Mutating a helical minibinder against a PDDEXK-like domain

The target was a putative exodeoxyribonuclease 8 PDDEXK-like domain-containing protein from Planctomycetota.

Target sequence: MRIDYFSPASGGGIVDLKTCDDLTYFEADARRYGYAHQLAFYRAVLAVARGGELFPVHLIAIEKKPPFRCGVWRFHDDALASAQRENEAAIARLRECQSRDQWPSGYEEARVFDFI

Starting binder, 73 residues: SKLEDKAIKEIAKLLAKMFKAGGGSLDIDLVLEALSKVSKILNKADAKGPDADEDEVVREVEAVGNEYVEKAQ

Predicted complex (target, then binder):
């Protein structure tokens, strides 16, 4: 079971509860699974519903196995803002592909490695 | 397992209640204290293995919730 967020009754806040196998790797898991982008999206949706207010976001993880360690994180506002901008850019690209009925892969031409 | 799933649901309820009691914010130190007690309950239940009383575990986690909701007010 995944509990993605709580809609606040007053004072505002998003809390997301995730499970993991090993809390030691949770921050890497959060990056790989895009939790910042997921939570920035939820925050943006709630902001529209609540008159523009941007809620603080906390992420809580509990291990599914002994020793059942738990951790709590708050997302920095700058990180959520960056993820929101990336979400908006991705949506804009999707809308452009839909409007053109063109779905380029991005690999239509040969590419050059330009870093060492 | 079904016990871990039930415990996760109770943790979610605990956090929601603490969040409301705290006026829409979470006191991180109180949350960590509550979750530490929940972790101890789960480890005790795990030590019993299949004989663990799931309803008792749920009640114990709920009692932690009641304690920390009061503290968050």
């Amino acid at each position: 079971m995944r509990i993605d967020y709580f809609s606040p009754a007053s004072g505002g806040g998003i809390v997301d509860l995730k499970t993991c196998d090993d809390l030691t790797y949770f921050e890497a898991d959060a990056r790989r699974y895009g939790y910042a982008h997921q939570l920035a999206f939820y925050r943006a949706v709630l902001a529209v519903a609540r008159g523009g207010e941007l809620f603080p976001v906390h992420l809580i993880a509990i291990e599914k196995k002994p020793p059942f360690r738990c951790g709590v994180w708050r997302f920095h506002d700058d990180a959520l803002a960056s993820a929101q901008r990336e979400n908006e850019a991705a949506i804009a690209r999707l809308r452009e592909c839909q409007s053109r009925d063109q779905w380029p892969s991005g690999y239509e031409e040969a590419r050059v490695f330009d870093f060492i | 397992s079904k016990l871990e799933d039930k415990a996760i649901k109770e943790i979610a309820k605990l956090l929601a209640k603490m969040f409301k009691a705290g006026g829409g914010s979470l006191d991180i130190d109180l949350v960590l204290e509550a979750l530490s007690k929940v972790s101890k309950i789960l480890n005790k239940a795990d030590a019993k293995g299949p004989d663990a009383d799931e309803d008792e575990v749920v009640r114990e986690v709920e009692a932690v919730g009641n304690e920390y909701v009061e503290k968050a007010q």

The binder lay against target strands and loops. From its first helix, Glu4, Ile8, Leu15 and Phe19 met target Phe68, Thr19, Ile60 and Val15, respectively. Leu26, in the connecting loop, rested on target Val15 and His58, and the second helix ran from target Val72 and Cys70 to the Pro66–Phe68 loop. All structures and changes in binding described here were computed, not measured.

Round 1. L35V, in the binder's second helix, was predicted to disfavor binding. Leu35 had packed against target Cys70, whereas the valine variant could not be placed reliably. The shorter side chain probably fell short of that surface, and leucine stayed.

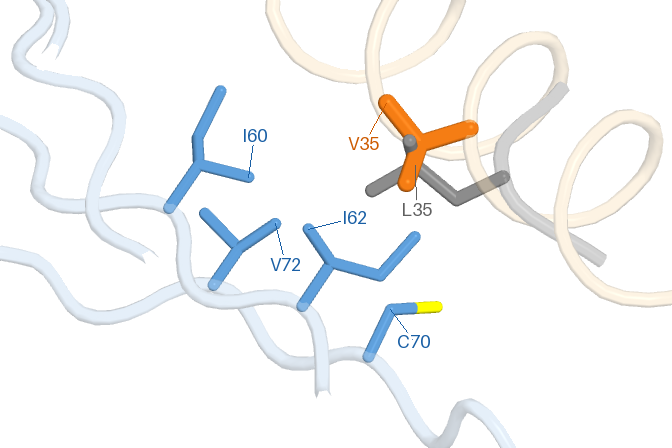
L35V near target Ile60, Ile62, Cys70 and Val72, with the old side chain gray, the new one orange and target residues blue. Here and below, any dashes link polar atoms that lie close in one sampled model; some don't hold up in repeat predictions, and the text doesn't count them.

Round 2. L15H made the binder less sticky in the prediction. Leu15, in the first helix, had rested on target Ile60; with histidine, the binding arrangement became uncertain. A polar ring likely suited this greasy spot poorly, and it was dropped.

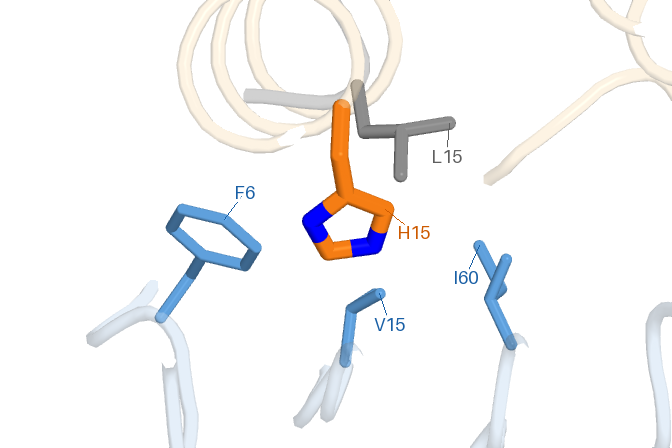
L15H laid onto the earlier design's pose, near target Phe6, Val15 and Ile60.

Round 3. With I8S, predicted binding fell far below the running best. Ile8, in the first helix, had leaned on target Thr19, and the serine variant found no dependable pose. Small, polar serine presumably could not replace that hydrocarbon bulk, so Ile8 remained.

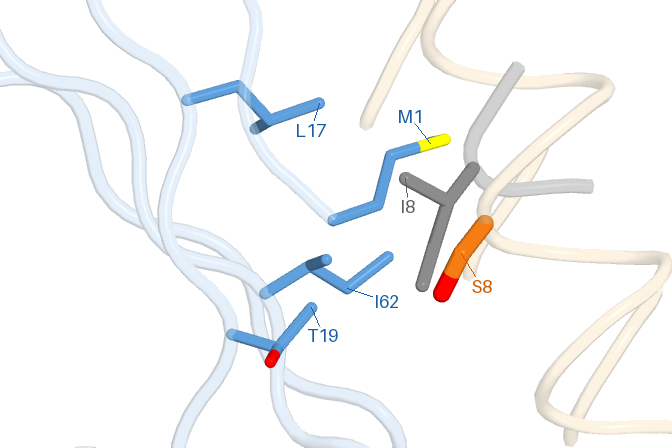
I8S near target Met1, Leu17, Thr19 and Ile62.

Round 4. D46L pushed computed binding downward and was discarded. Asp46, in the second helix, had packed against target Pro66, but the leucine variant's placement was unclear. That contact alone did not explain the preference for aspartate.

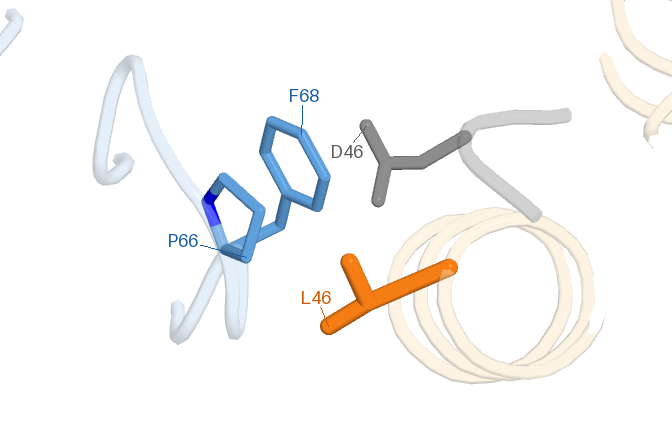
D46L near target Pro66 and Phe68.

Round 5. Introducing K9D gave no appreciable shift in predicted binding. Neither side chain at this first-helix position held a steady target contact, which may be why reversing the charge mattered little. Lys9 was retained.

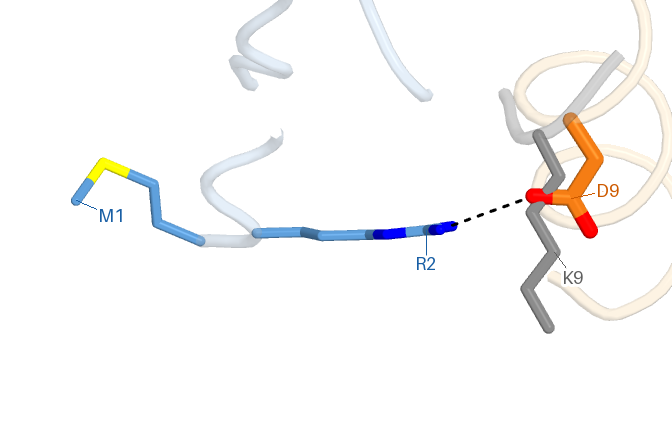
K9D near target Met1 and Arg2.

Round 6. L26A, in the binder's loop, had a neutral influence on modelled binding. Alanine gave up leucine's packing on target Val15 and His58. Meanwhile, binder Leu15 gained target Leu17, and binder Gly24 formed a backbone-to-backbone hydrogen bond with target Gly13, perhaps compensating. The running best was unchanged.

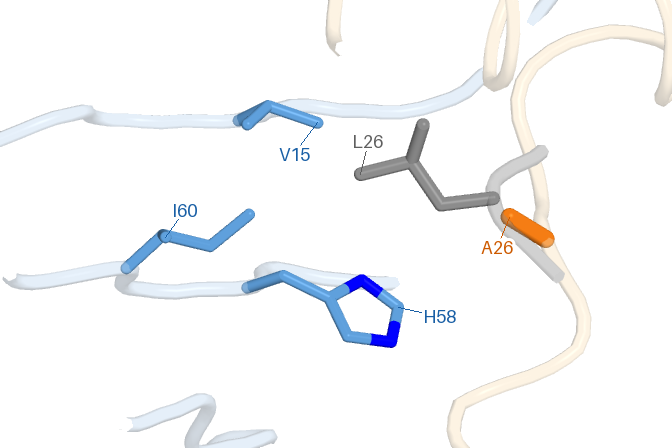
L26A near target Val15, His58 and Ile60.

Round 7. I8A left the binder less sticky by prediction and was set aside. Isoleucine's packing on target Thr19 again gave way to an uncertain pose. Since alanine is nonpolar and favors helices, lost bulk seemed the common problem with both small replacements.

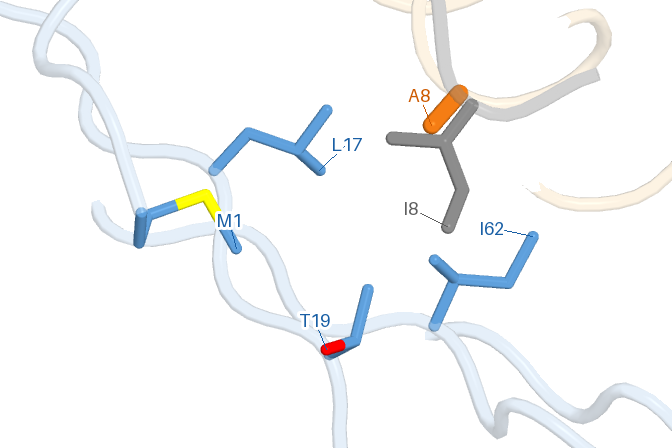
I8A near target Met1, Leu17, Thr19 and Ile62.

Round 8. With L35A, computed binding was down against the running best. Leucine had reached target Cys70, while the alanine variant, like the valine one, had no trustworthy placement. Both results suggested a need for length, so Leu35 stayed.

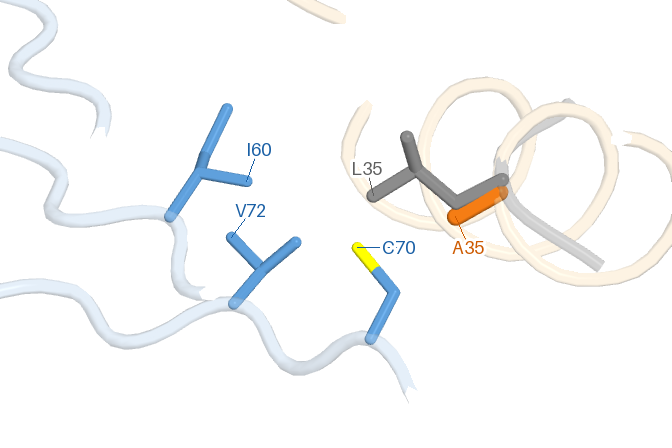
L35A near target Ile60, Cys70 and Val72.

Round 9. G24H left predicted binding essentially where it was. The loop glycine had only grazed target Ser10, Gly11 and Gly12; histidine made a backbone hydrogen bond to Ser10. Binder Leu15, Phe19 and Ser39 also gained packing on target Leu17, Phe6 and Phe68, respectively. The added contacts brought no clear benefit, and Gly24 remained.

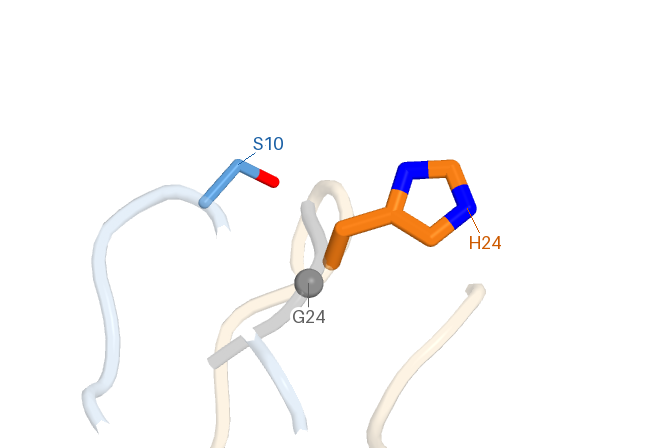
G24H near target Ser10, with the old binder laid onto the new pose.

Round 10. Introducing N43D brought a large decline in predicted binding. Asn43, in the second helix, had packed on target Pro67 and hydrogen-bonded to its backbone; the aspartate variant could not be positioned with confidence. Proline's backbone can only accept a hydrogen bond, so replacing a donor amide with a negative carboxylate probably broke the link. Asn43 was kept.

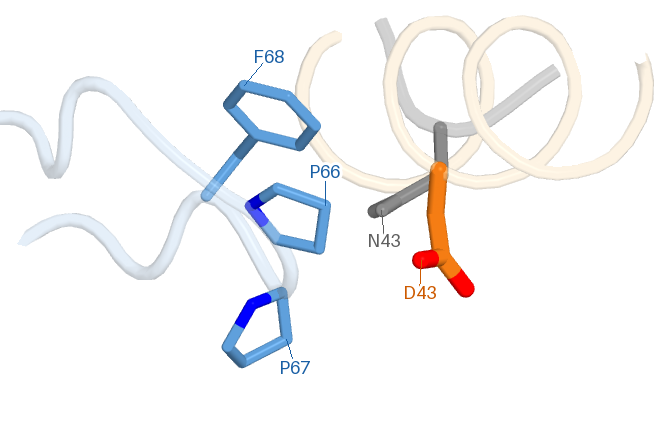
N43D near target Pro66, Pro67 and Phe68.

Round 11. E4Q, early in the first helix, was computed to disfavor binding. Glu4 had lain against target Phe68, and glutamine left the pose in doubt. Losing an attraction to nearby target Lys64 was one possible cause, though no salt bridge had been seen. Glutamine was not adopted.

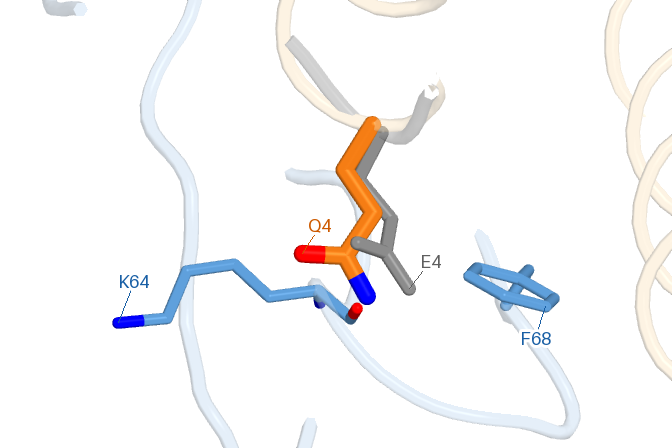
E4Q laid onto the earlier design's pose, near target Lys64 and Phe68.

Round 12. V31I made the binder neither more nor less sticky in the model. Both side chains at this second-helix position merely brushed target Ile60 and Val72, so the extra carbon apparently added little. Val31 stayed.

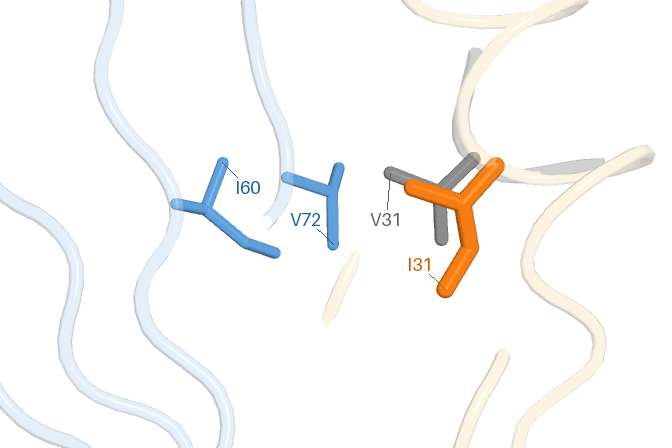
V31I near target Ile60 and Val72.

Round 13. With L42F, predicted binding was flat against the running best. Both residues packed on target Phe68 from the second helix, and binder Ile11 gained packing on target Ile62. Either large hydrophobic side chain seemed adequate, and leucine was retained.

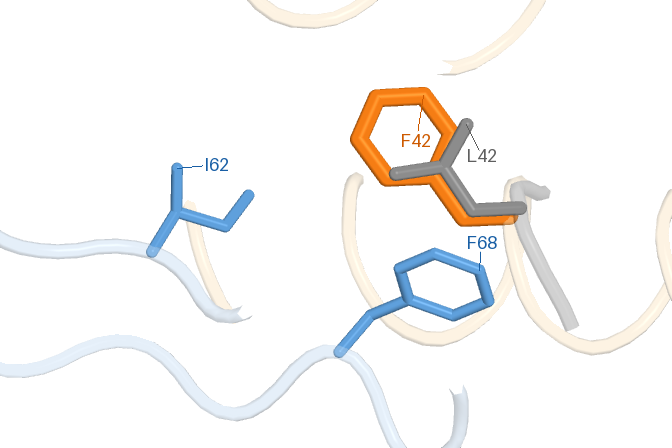
L42F near target Ile62 and Phe68.

Round 14. I11V pushed computed binding upward. Valine, like isoleucine, made only glancing contact with target Leu17 and Ile62 from the first helix. Elsewhere, binder Ala16 gained target Tyr5 and binder Phe19 gained target Ser7, so the smaller side chain may have let the helix settle differently. This variant became the running best.

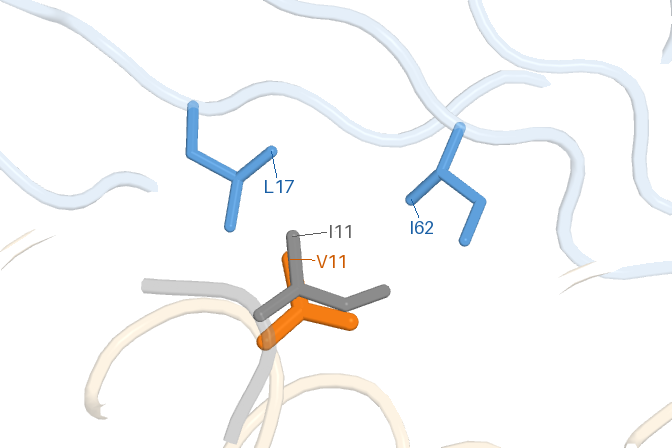
I11V near target Leu17 and Ile62.

Round 15. Introducing L26V alongside Val11 gave a decline in predicted binding. Leucine had packed on target Val15, whereas valine only skimmed target His58; binder Phe19 gained target Val15 but lost Ser7. Shortening alone was not a sufficient explanation, since alanine had been tolerated in the starting design. Valine's branching near the backbone may have suited the loop poorly, and Leu26 stayed.

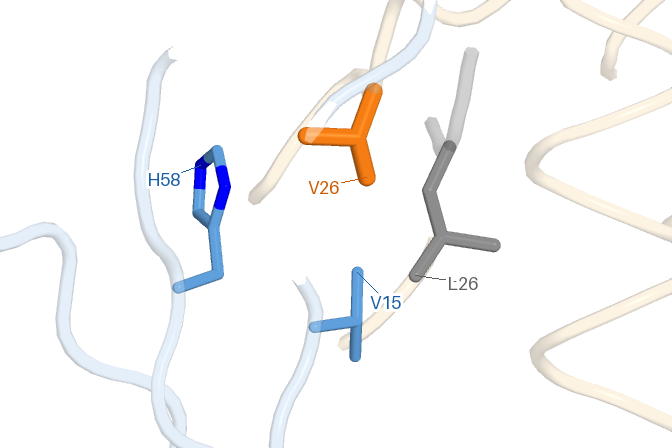
L26V near target Val15 and His58.

Round 16. E4I was predicted to favor binding. Isoleucine kept glutamate's contact with target Phe68 and added packing on target Lys64. Because glutamine had fared worse, the gain likely came from hydrocarbon meeting the aromatic ring and lysine's nonpolar stem, rather than from removing the charge. E4I joined I11V in the running best.

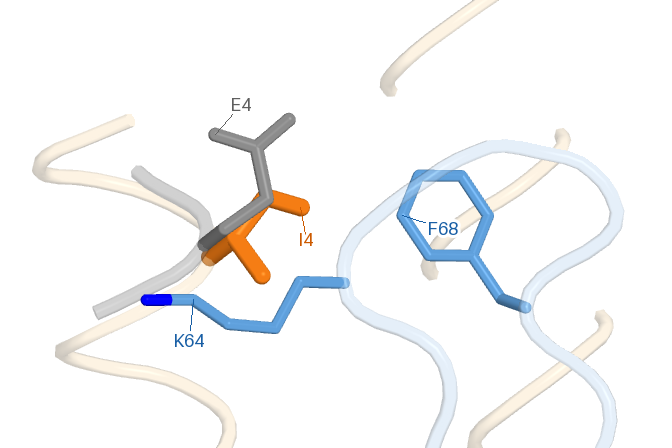
E4I near target Lys64 and Phe68.

Round 17. I28V made the binder stickier in the prediction. Ile28, in the second helix, had packed on target His58 and Val72; valine kept only Val72. Relief of crowding was possible, but the contacts did not explain the gain. The mutation was carried forward.

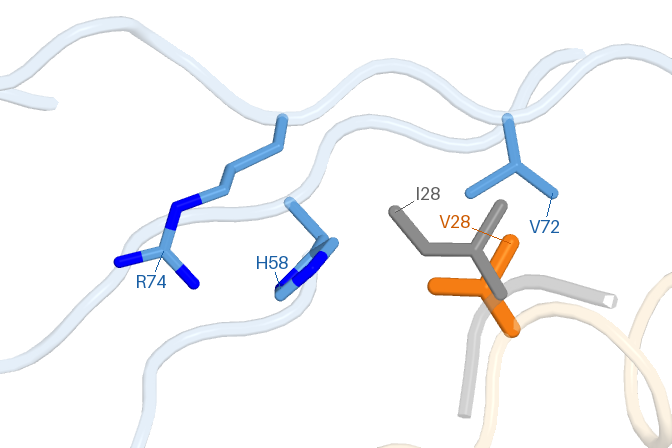
I28V near target His58, Val72 and Arg74.

The best design overall combined E4I, I11V and I28V. Its predicted binding was far better than the starting design's, and its interface was modelled with confidence.

Final binder: SKLIDKAIKEVAKLLAKMFKAGGGSLDVDLVLEALSKVSKILNKADAKGPDADEDEVVREVEAVGNEYVEKAQ

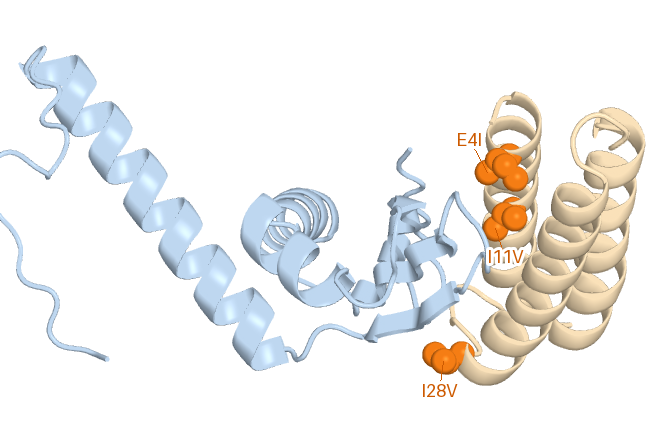
The final complex, with the target pale blue, the binder pale orange and side chains that differ from the start as orange spheres.

For this target, the predictions favored substantial hydrophobic side chains at the main contacts: binder Ile8 on target Met1, Thr19 and Lys64, Leu15 on target Leu17 and Ile60, and Leu35 on target Cys70. Target Phe68 was best served by isoleucine at binder position 4, with leucine or phenylalanine at 42. Valine was preferred to isoleucine at 11 and 28.

The target's Pro66–Phe68 loop also called for polar partners, with binder Asn43 bonding to its backbone and Asp46 resting against it. Binder Ser39's hydrogen bonds to that loop, Asp5's salt bridge to target Lys64, and Phe19's packing on target Tyr5, Gly13 and Val15 completed much of the final interface, though these positions went untested.

The predictions argued most strongly against serine at binder position 8 and aspartate at 43. They also disfavored alanine at 8, shortening Leu35, histidine at 15, glutamine at 4, valine at 26 and leucine at 46.